Designing a minibinder against adhesion G protein-coupled receptor E3-like from Cyprinidae

Target sequence: MVGPQVTLEKISRLETRSSAMDIDLIGIAKNNNERSAAVAFMSYNTMENLLKPDFFYTPKDTIKTMMSTVISATLPKTTNTKLTKPVNFTLRHIREFDPSGSLFCVYWNISEWIVDGCSVLKNHTTSSYTVCSCDHLSTFALIMQTSRRQSEVQNISSEH

Starting binder sequence: MTREERARRGERNQRIFLRALEEAIGLFGMPPEERRRELARIKARAIANGFDPDAEYLFSPVFA

A model of the two together, with the target as the first chain:
């Protein structure tokens, strides 16, 4: 009975091969004098070579694994960019999921990955993908944290 | 690596990434041939900085 996305206020969904974003772009457009908005959504398959997962600093020294492509979303040519609803991302895992590990939805802030304003939606997460919900647009990724004891068979002597 | 060294590396990598992001955003609105050339330049610059972006770019305008 509910019509197409009209009933859902036309939540916009953008999909790449390995990710998807759900954003209330209509709500944002209504808050602008132009009554318009636009979103740019980018997915980068190898960006972890630059924005490395070990820039996710935690108190305990752990192994950090990049579990998704790095994605970016921004609102070009949009005056008021305040979100009306959280933005959700579906991120396919690009590495083997370790059930003993911890997953974090993170965004890039100047020199590091941080978690503020993002969370994992656990009831929508499987061994093949994770859904993140964030209160802002940025550059995001999914990082898995595992214990070094599980990885000690690997040579973990690091260059400093 | 010290915390200070990690911070400096992260900031450097941030600057490289932000340049690539700004260039990618600039693709929206370009004619197809110009976009193709600019994508090639963005990719070459990214590879020179140690990553292959292999990126997908989507743009969705909406009018309320």
């Amino acid at each position: 009975m509910v019509g197409p996305q009209v009933t859902l206020e036309k939540i916009s969904r953008l999909e790449t091969r390995s990710s998807a974003m759900d954003i209330d772009l209509i709500g944002i457009a209504k808050n602008n004098n132009e009554r318009s908005a636009a979103v740019a959504f980018m997915s980068y398959n190898t960006m972890e070579n630059l924005l490395k997962p070990d820039f996710f600093y935690t108190p305990k020294d752990t192994i950090k694994t990049m579990m998704s492509t790095v994605i970016s979303a921004t609102l070009p040519k949009t005056t008021n960019t305040k979100l009306t609803k959280p933005v959700n991302f579906t991120l396919r895992h690009i590495r083997e999921f370790d059930p003993s590990g911890s997953l974090f939805c993170v965004y890039w802030n100047i020199s590091e990955w941080i978690v503020d304003g993002c969370s994992v939606l656990k009831n929508h997460t499987t061994s093949s993908y994770t859904v993140c919900s964030c209160d802002h647009l940025s550059t995001f990724a999914l990082i898995m944290q595992t214990s070094r004891r599980q990885s000690e068979v690997q040579n973990i002597s690091s260059e400093h | 690596m010290t915390r200070e060294e990690r911070a400096r590396r992260g900031e450097r990598n941030q600057r490289i990434f932000l340049r690539a992001l700004e260039e990618a955003i600039g693709l929206f609105g370009m004619p197809p041939e110009e976009r193709r050339r600019e994508l090639a330049r963005i990719k070459a610059r990214a590879i020179a900085n140690g990553f292959d972006p292999d990126a997908e770019y989507l743009f969705s305008p909406v009018f309320a």

All structures and binding outcomes here come from computational prediction, and none has been measured.

1. Ser60Arg changes the binder's strand, where serine packs against target Leu14 and makes a backbone hydrogen bond with target Val39. The predicted effect on affinity is beneficial. Arginine keeps these contacts, reaches target Leu25 and hydrogen-bonds to the backbone of target Arg13. Its long stem probably supplies packing while its tip finds a polar partner. This mutant becomes the reference, the best design so far, on which further edits are made.

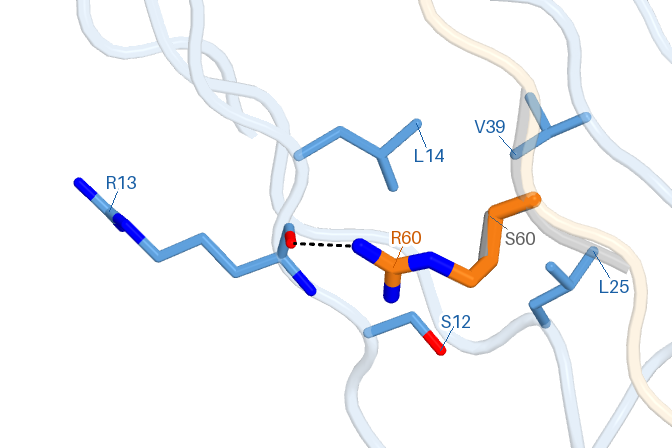
Ser60Arg near target Arg13, Leu14, Leu25 and Val39, with the old side chain gray, the new one orange and target residues blue. Here and below, any dashes link polar atoms that lie close in one sampled model; the text counts only contacts that most of the models share.

2. Phe28Ala removes a ring from a binder loop that only grazes target Pro76. Against the target, this form is predicted to perform worse than the reference. Alanine does pack against Pro76, so the contacts do not explain the loss. The ring may support the binder's own fold, and Phe28 stays.

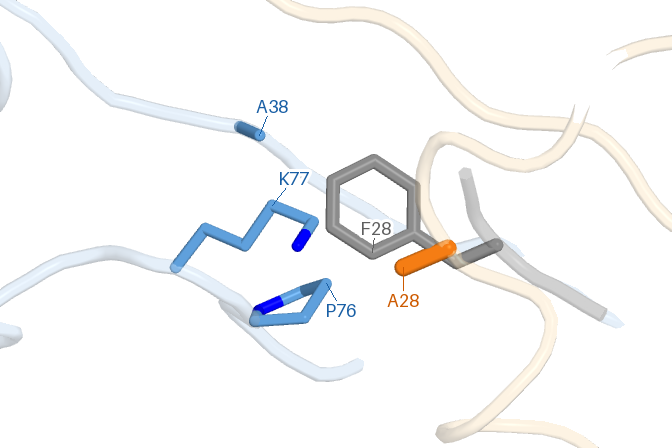
Phe28Ala near target Ala38, Pro76 and Lys77.

3. Val62Asp alters a strand residue that packs against target Leu25 and Ala37 and pairs with the Ala37 backbone. The modelled affinity trails that of the reference by a wide margin. The mutant cannot be placed reliably on the target. Aspartate is a poor strand former and costly to bury among nonpolar groups, and either could explain the loss.

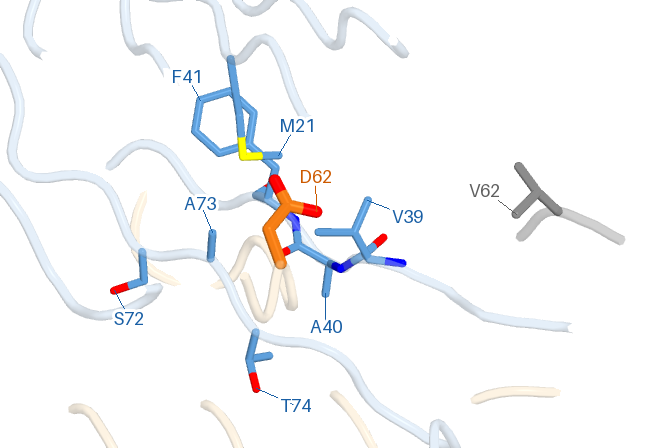
Val62Asp, with the mutant laid onto the earlier design's pose, near target Val39, Ala40, Phe41 and Thr74.

4. Phe17His sits in the binder's first helix, where phenylalanine lies against target Tyr44, Met47, Leu51 and Thr139. Here the edit raises predicted binding. Histidine still packs against Leu51 and Thr139 and adds a hydrogen bond to Thr139. A smaller, polar ring may suit a patch that mixes hydrocarbon with a hydroxyl group. The reference now carries Ser60Arg + Phe17His.

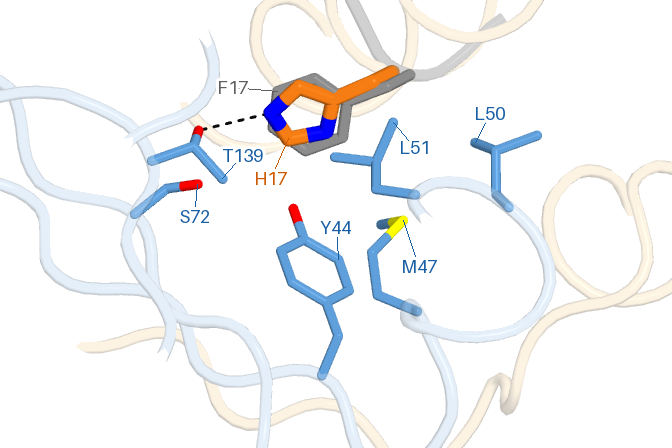
Phe17His among target Tyr44, Met47, Leu51 and Thr139.

5. Glu11Met replaces a glutamate of the same helix that rests on target Ile110. Carrying this edit, the binder is expected to bind worse than the reference. Methionine merely brushes target Ile110 and Ser111, and binder Gln14 loses its packing against target Trp108. The nonpolar side chain apparently finds too little surface to cover, so Glu11 stays.

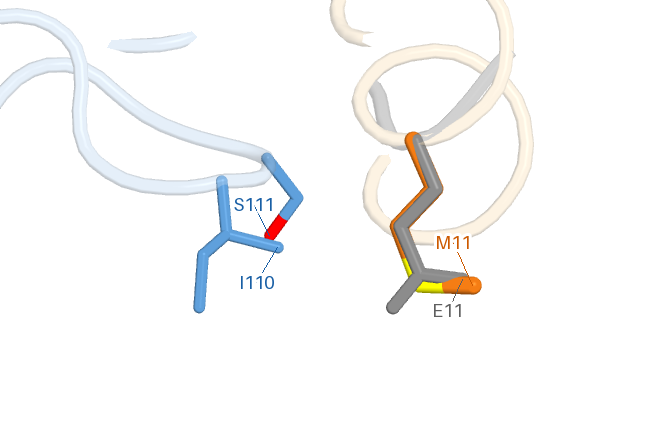
Glu11Met beside target Ile110 and Ser111.

6. Asn13Tyr changes a helix residue that packs against target Leu50 and hydrogen-bonds to its backbone. Under this edit, modelled binding to the target is worse. Tyrosine packs against target Met47 and Leu50, but the hydrogen bond is gone and the binder shifts, taking its Gln14 off target Trp108. The ring is probably too bulky for the helix to sit as before.

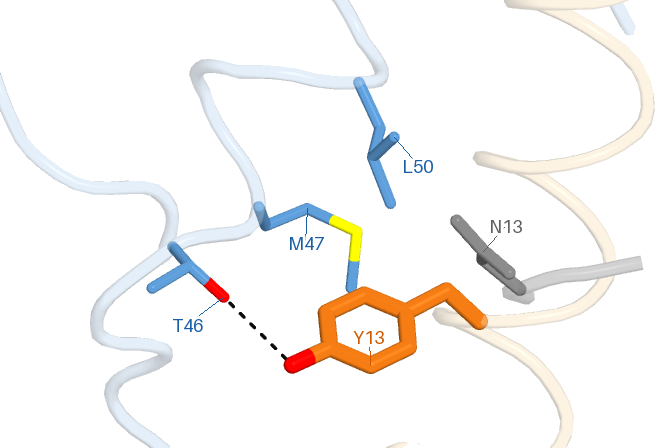
Asn13Tyr near target Thr46, Met47 and Leu50, with the old binder laid onto the new pose.

7. Ile25His lies further along the helix, where isoleucine packs against target Thr74. The predicted effect on affinity is strongly detrimental. Histidine touches both Thr74 and target Pro76, so lost contact is not the explanation. A flat, polar ring may simply fill this space less well than a branched aliphatic side chain.

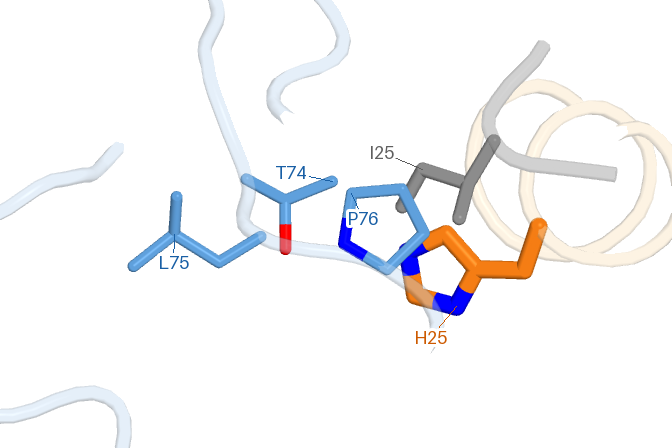
Ile25His near target Thr74, Leu75 and Pro76, with the old binder laid onto the new pose.

8. Arg60Asn shortens the strand residue that packs against target Leu14 and Leu25 and bonds to the backbones of target Arg13 and Val39. Against the target, this form is computed to perform far worse than the reference. Asparagine retains only the Leu14 and Val39 contacts, much as serine did, and the binder shifts. Polarity without reach seems insufficient here.

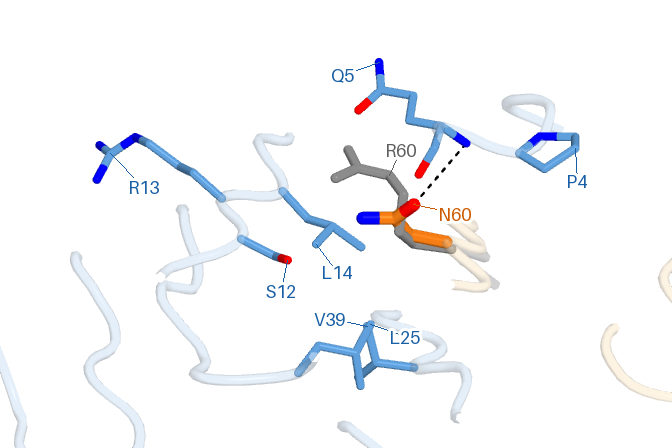
Arg60Asn near target Arg13, Leu14, Leu25 and Val39.

9. Leu21Asn puts an amide in the helix where leucine packs against target Met42. The predicted affinity falls far short of the reference's. Asparagine still touches Met42, but the binder moves, and its Arg6, Arg9 and Glu11 lose packing contacts. The likely cost is burying a polar group against methionine with no hydrogen bond to the target in return. Asparagine also suits a helix less well than leucine.

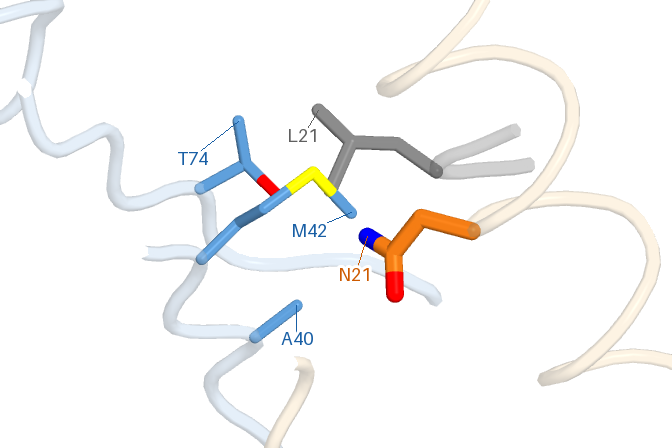
Leu21Asn near target Ala40, Met42 and Thr74, with the old binder laid onto the new pose.

10. Leu58Phe enlarges a strand residue that packs against target Leu14, Glu15, Thr16 and Phe41 and pairs with the Phe41 backbone. Here the edit lowers predicted binding. Phenylalanine keeps the backbone pairing and most of the packing, but no longer packs against Phe41, and the binder shifts. Both side chains are hydrophobic, so shape probably makes the difference.

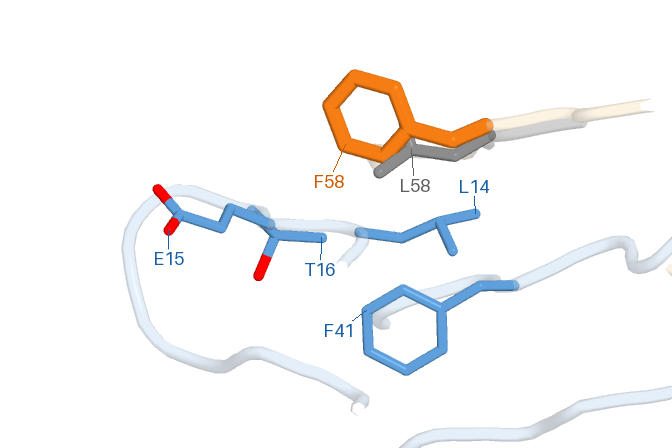
Leu58Phe among target Leu14, Glu15, Thr16 and Phe41.

11. Ile16Leu exchanges isomers at a helix position that leans on target Leu50. Carrying this edit, the binder is modelled to bind much worse than the reference. Leucine makes no consistent contact with the target, and binder His17 trades target Leu51 for Tyr44 and Met47. Moving the branch point seems to disturb local packing, a reminder that a conservative edit can matter greatly.

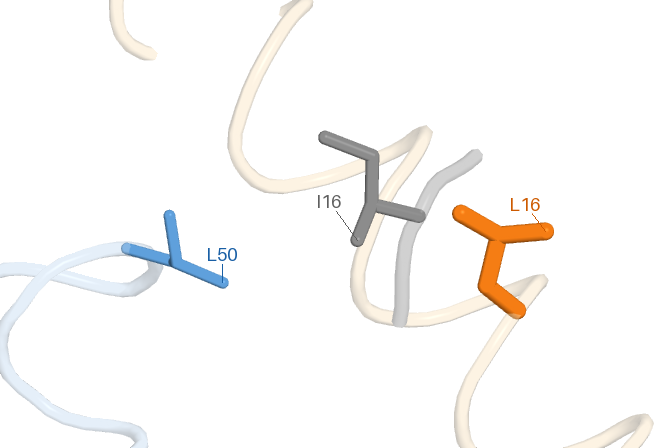
Ile16Leu beside target Leu50.

12. Phe59Met changes a strand residue whose ring lies against target Ala38 and Pro76. Under this edit, predicted binding is better. Methionine packs against target Ala40 instead, and the binder resettles. Its Arg3 gains a salt bridge with target Asp54 and packing against target Phe55, while its Arg6 moves from target Tyr57 to Leu50. The flexible side chain may permit a better overall fit, so the gain need not be local. The reference now carries Ser60Arg + Phe17His + Phe59Met.

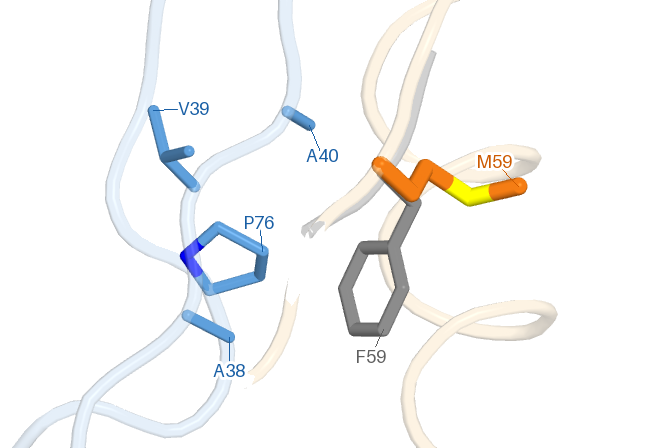
Phe59Met near target Ala38, Val39, Ala40 and Pro76.

13. Phe63Val sits at the end of the strand, where phenylalanine packs against target Ser36. The expected effect on affinity is severely detrimental. Valine makes only glancing contact with target Arg35 and Ser36, the binder shifts, and its Arg3 loses the salt bridge to target Asp54. Although valine favors strands, it probably lacks the surface to hold this end in place.

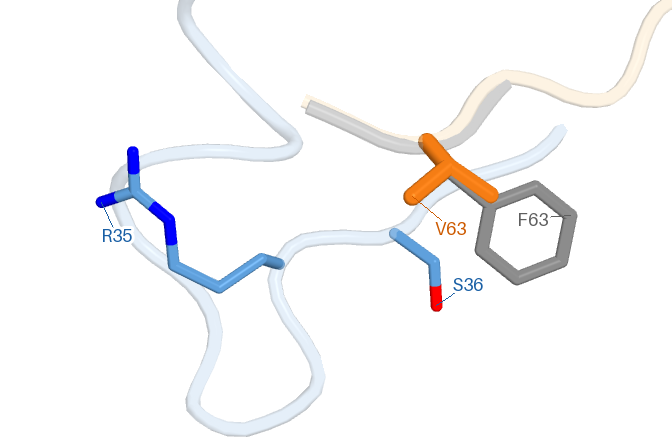
Phe63Val beside target Arg35 and Ser36.

14. Phe28Ala is now made on the current reference, in which this loop phenylalanine has no consistent contact with the target. This form is predicted to perform far worse than the reference, and no reliable bound arrangement emerges. With no steady interface contact to lose, the result again suggests that the ring supports the binder's own structure.

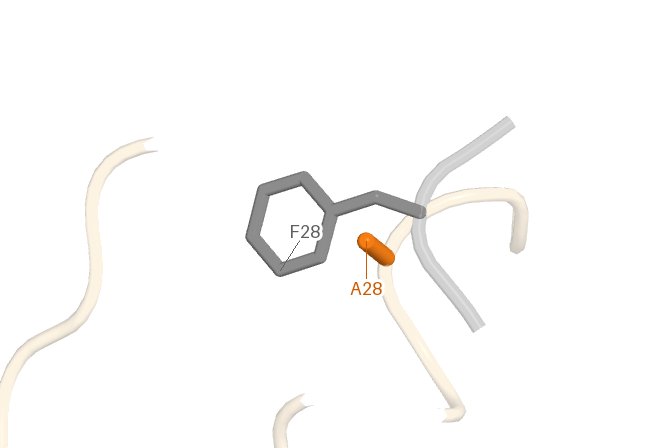
Phe28Ala, with no target residue close enough to be drawn.

15. Arg9Ser shortens a helix residue that packs against target Leu50. The computed affinity trails far behind that of the reference. Serine only skims target Phe55, and the binder shifts, with its Arg3 and Arg6 losing contacts as well. Arginine's long stem probably helps seat this end of the helix, and serine is also the weaker helix former.

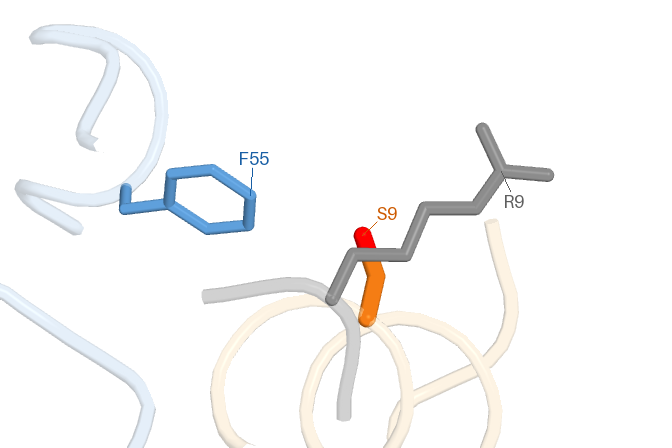
Arg9Ser near target Phe55, with the old binder laid onto the new pose.

16. Arg60Met replaces the strand arginine that lies along target Leu14 and Leu25 and bonds to the backbones of target Arg13 and Val39. Here the edit sharply lowers predicted binding. Methionine keeps the packing and the Val39 pairing and adds target Ser12, but loses the hydrogen bond to Arg13. Considered alongside serine and asparagine, this suggests that the position needs both length and a hydrogen-bonding, perhaps charged, tip.

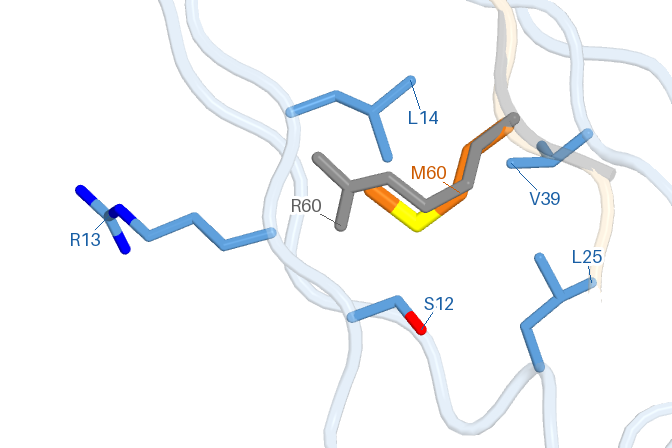
Arg60Met near target Ser12, Arg13, Leu14, Leu25 and Val39.

The best design overall is mutant 12, carrying Ser60Arg + Phe17His + Phe59Met. It is predicted to bind far better than the starting binder, and its interface is modelled with confidence.

Final binder sequence: MTREERARRGERNQRIHLRALEEAIGLFGMPPEERRRELARIKARAIANGFDPDAEYLMRPVFA

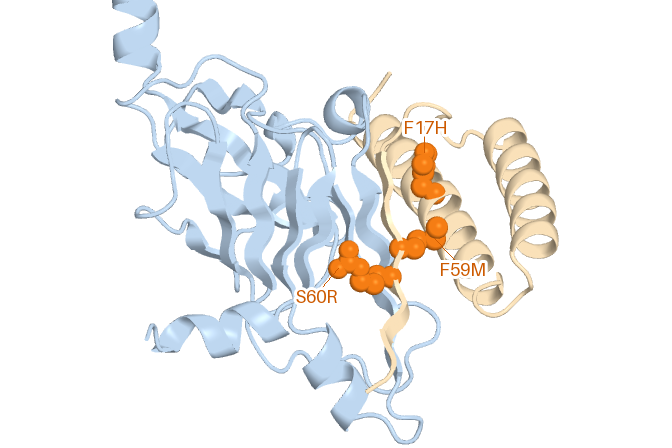
The whole final complex, with the target pale blue, the binder pale orange and the side chains that differ from the start as orange spheres.

For this target, the predictions favor a binder strand paired with the backbone of target Arg35, Ala37, Val39, Phe41 and Ser43. Along the binder's strand, they prefer leucine at 58, flexible methionine at 59, nonpolar valine at 62 and a large ring at 63. Position 60 does best with arginine, which covers target Leu14 and Leu25 and bonds to the Arg13 backbone. Binder Glu56 forms a salt bridge with target Arg17, though no mutant tests it.

On the binder's helix, the predictions favor aliphatic Leu21 against target Ala40 and Met42, aliphatic Ile25 against target Ala38 and Pro76, and long Arg9 against target Leu50. Polar residues suit other helix positions: in the final model, Glu11 bonds to target Trp108, Asn13 lies against target Met47, and His17 sits by target Met42 and Tyr44. Binder Ile16 and Phe28 are worth keeping even though neither shows a steady target contact in that model.

The predictions argue against aspartate at binder position 62, polar replacements at 21 and 25, bulky rings at 13 and 58, and smaller side chains at 9, 28, 60 and 63. They also warn that touching more of the target is not enough, since several mutants gain contacts and still lose predicted affinity.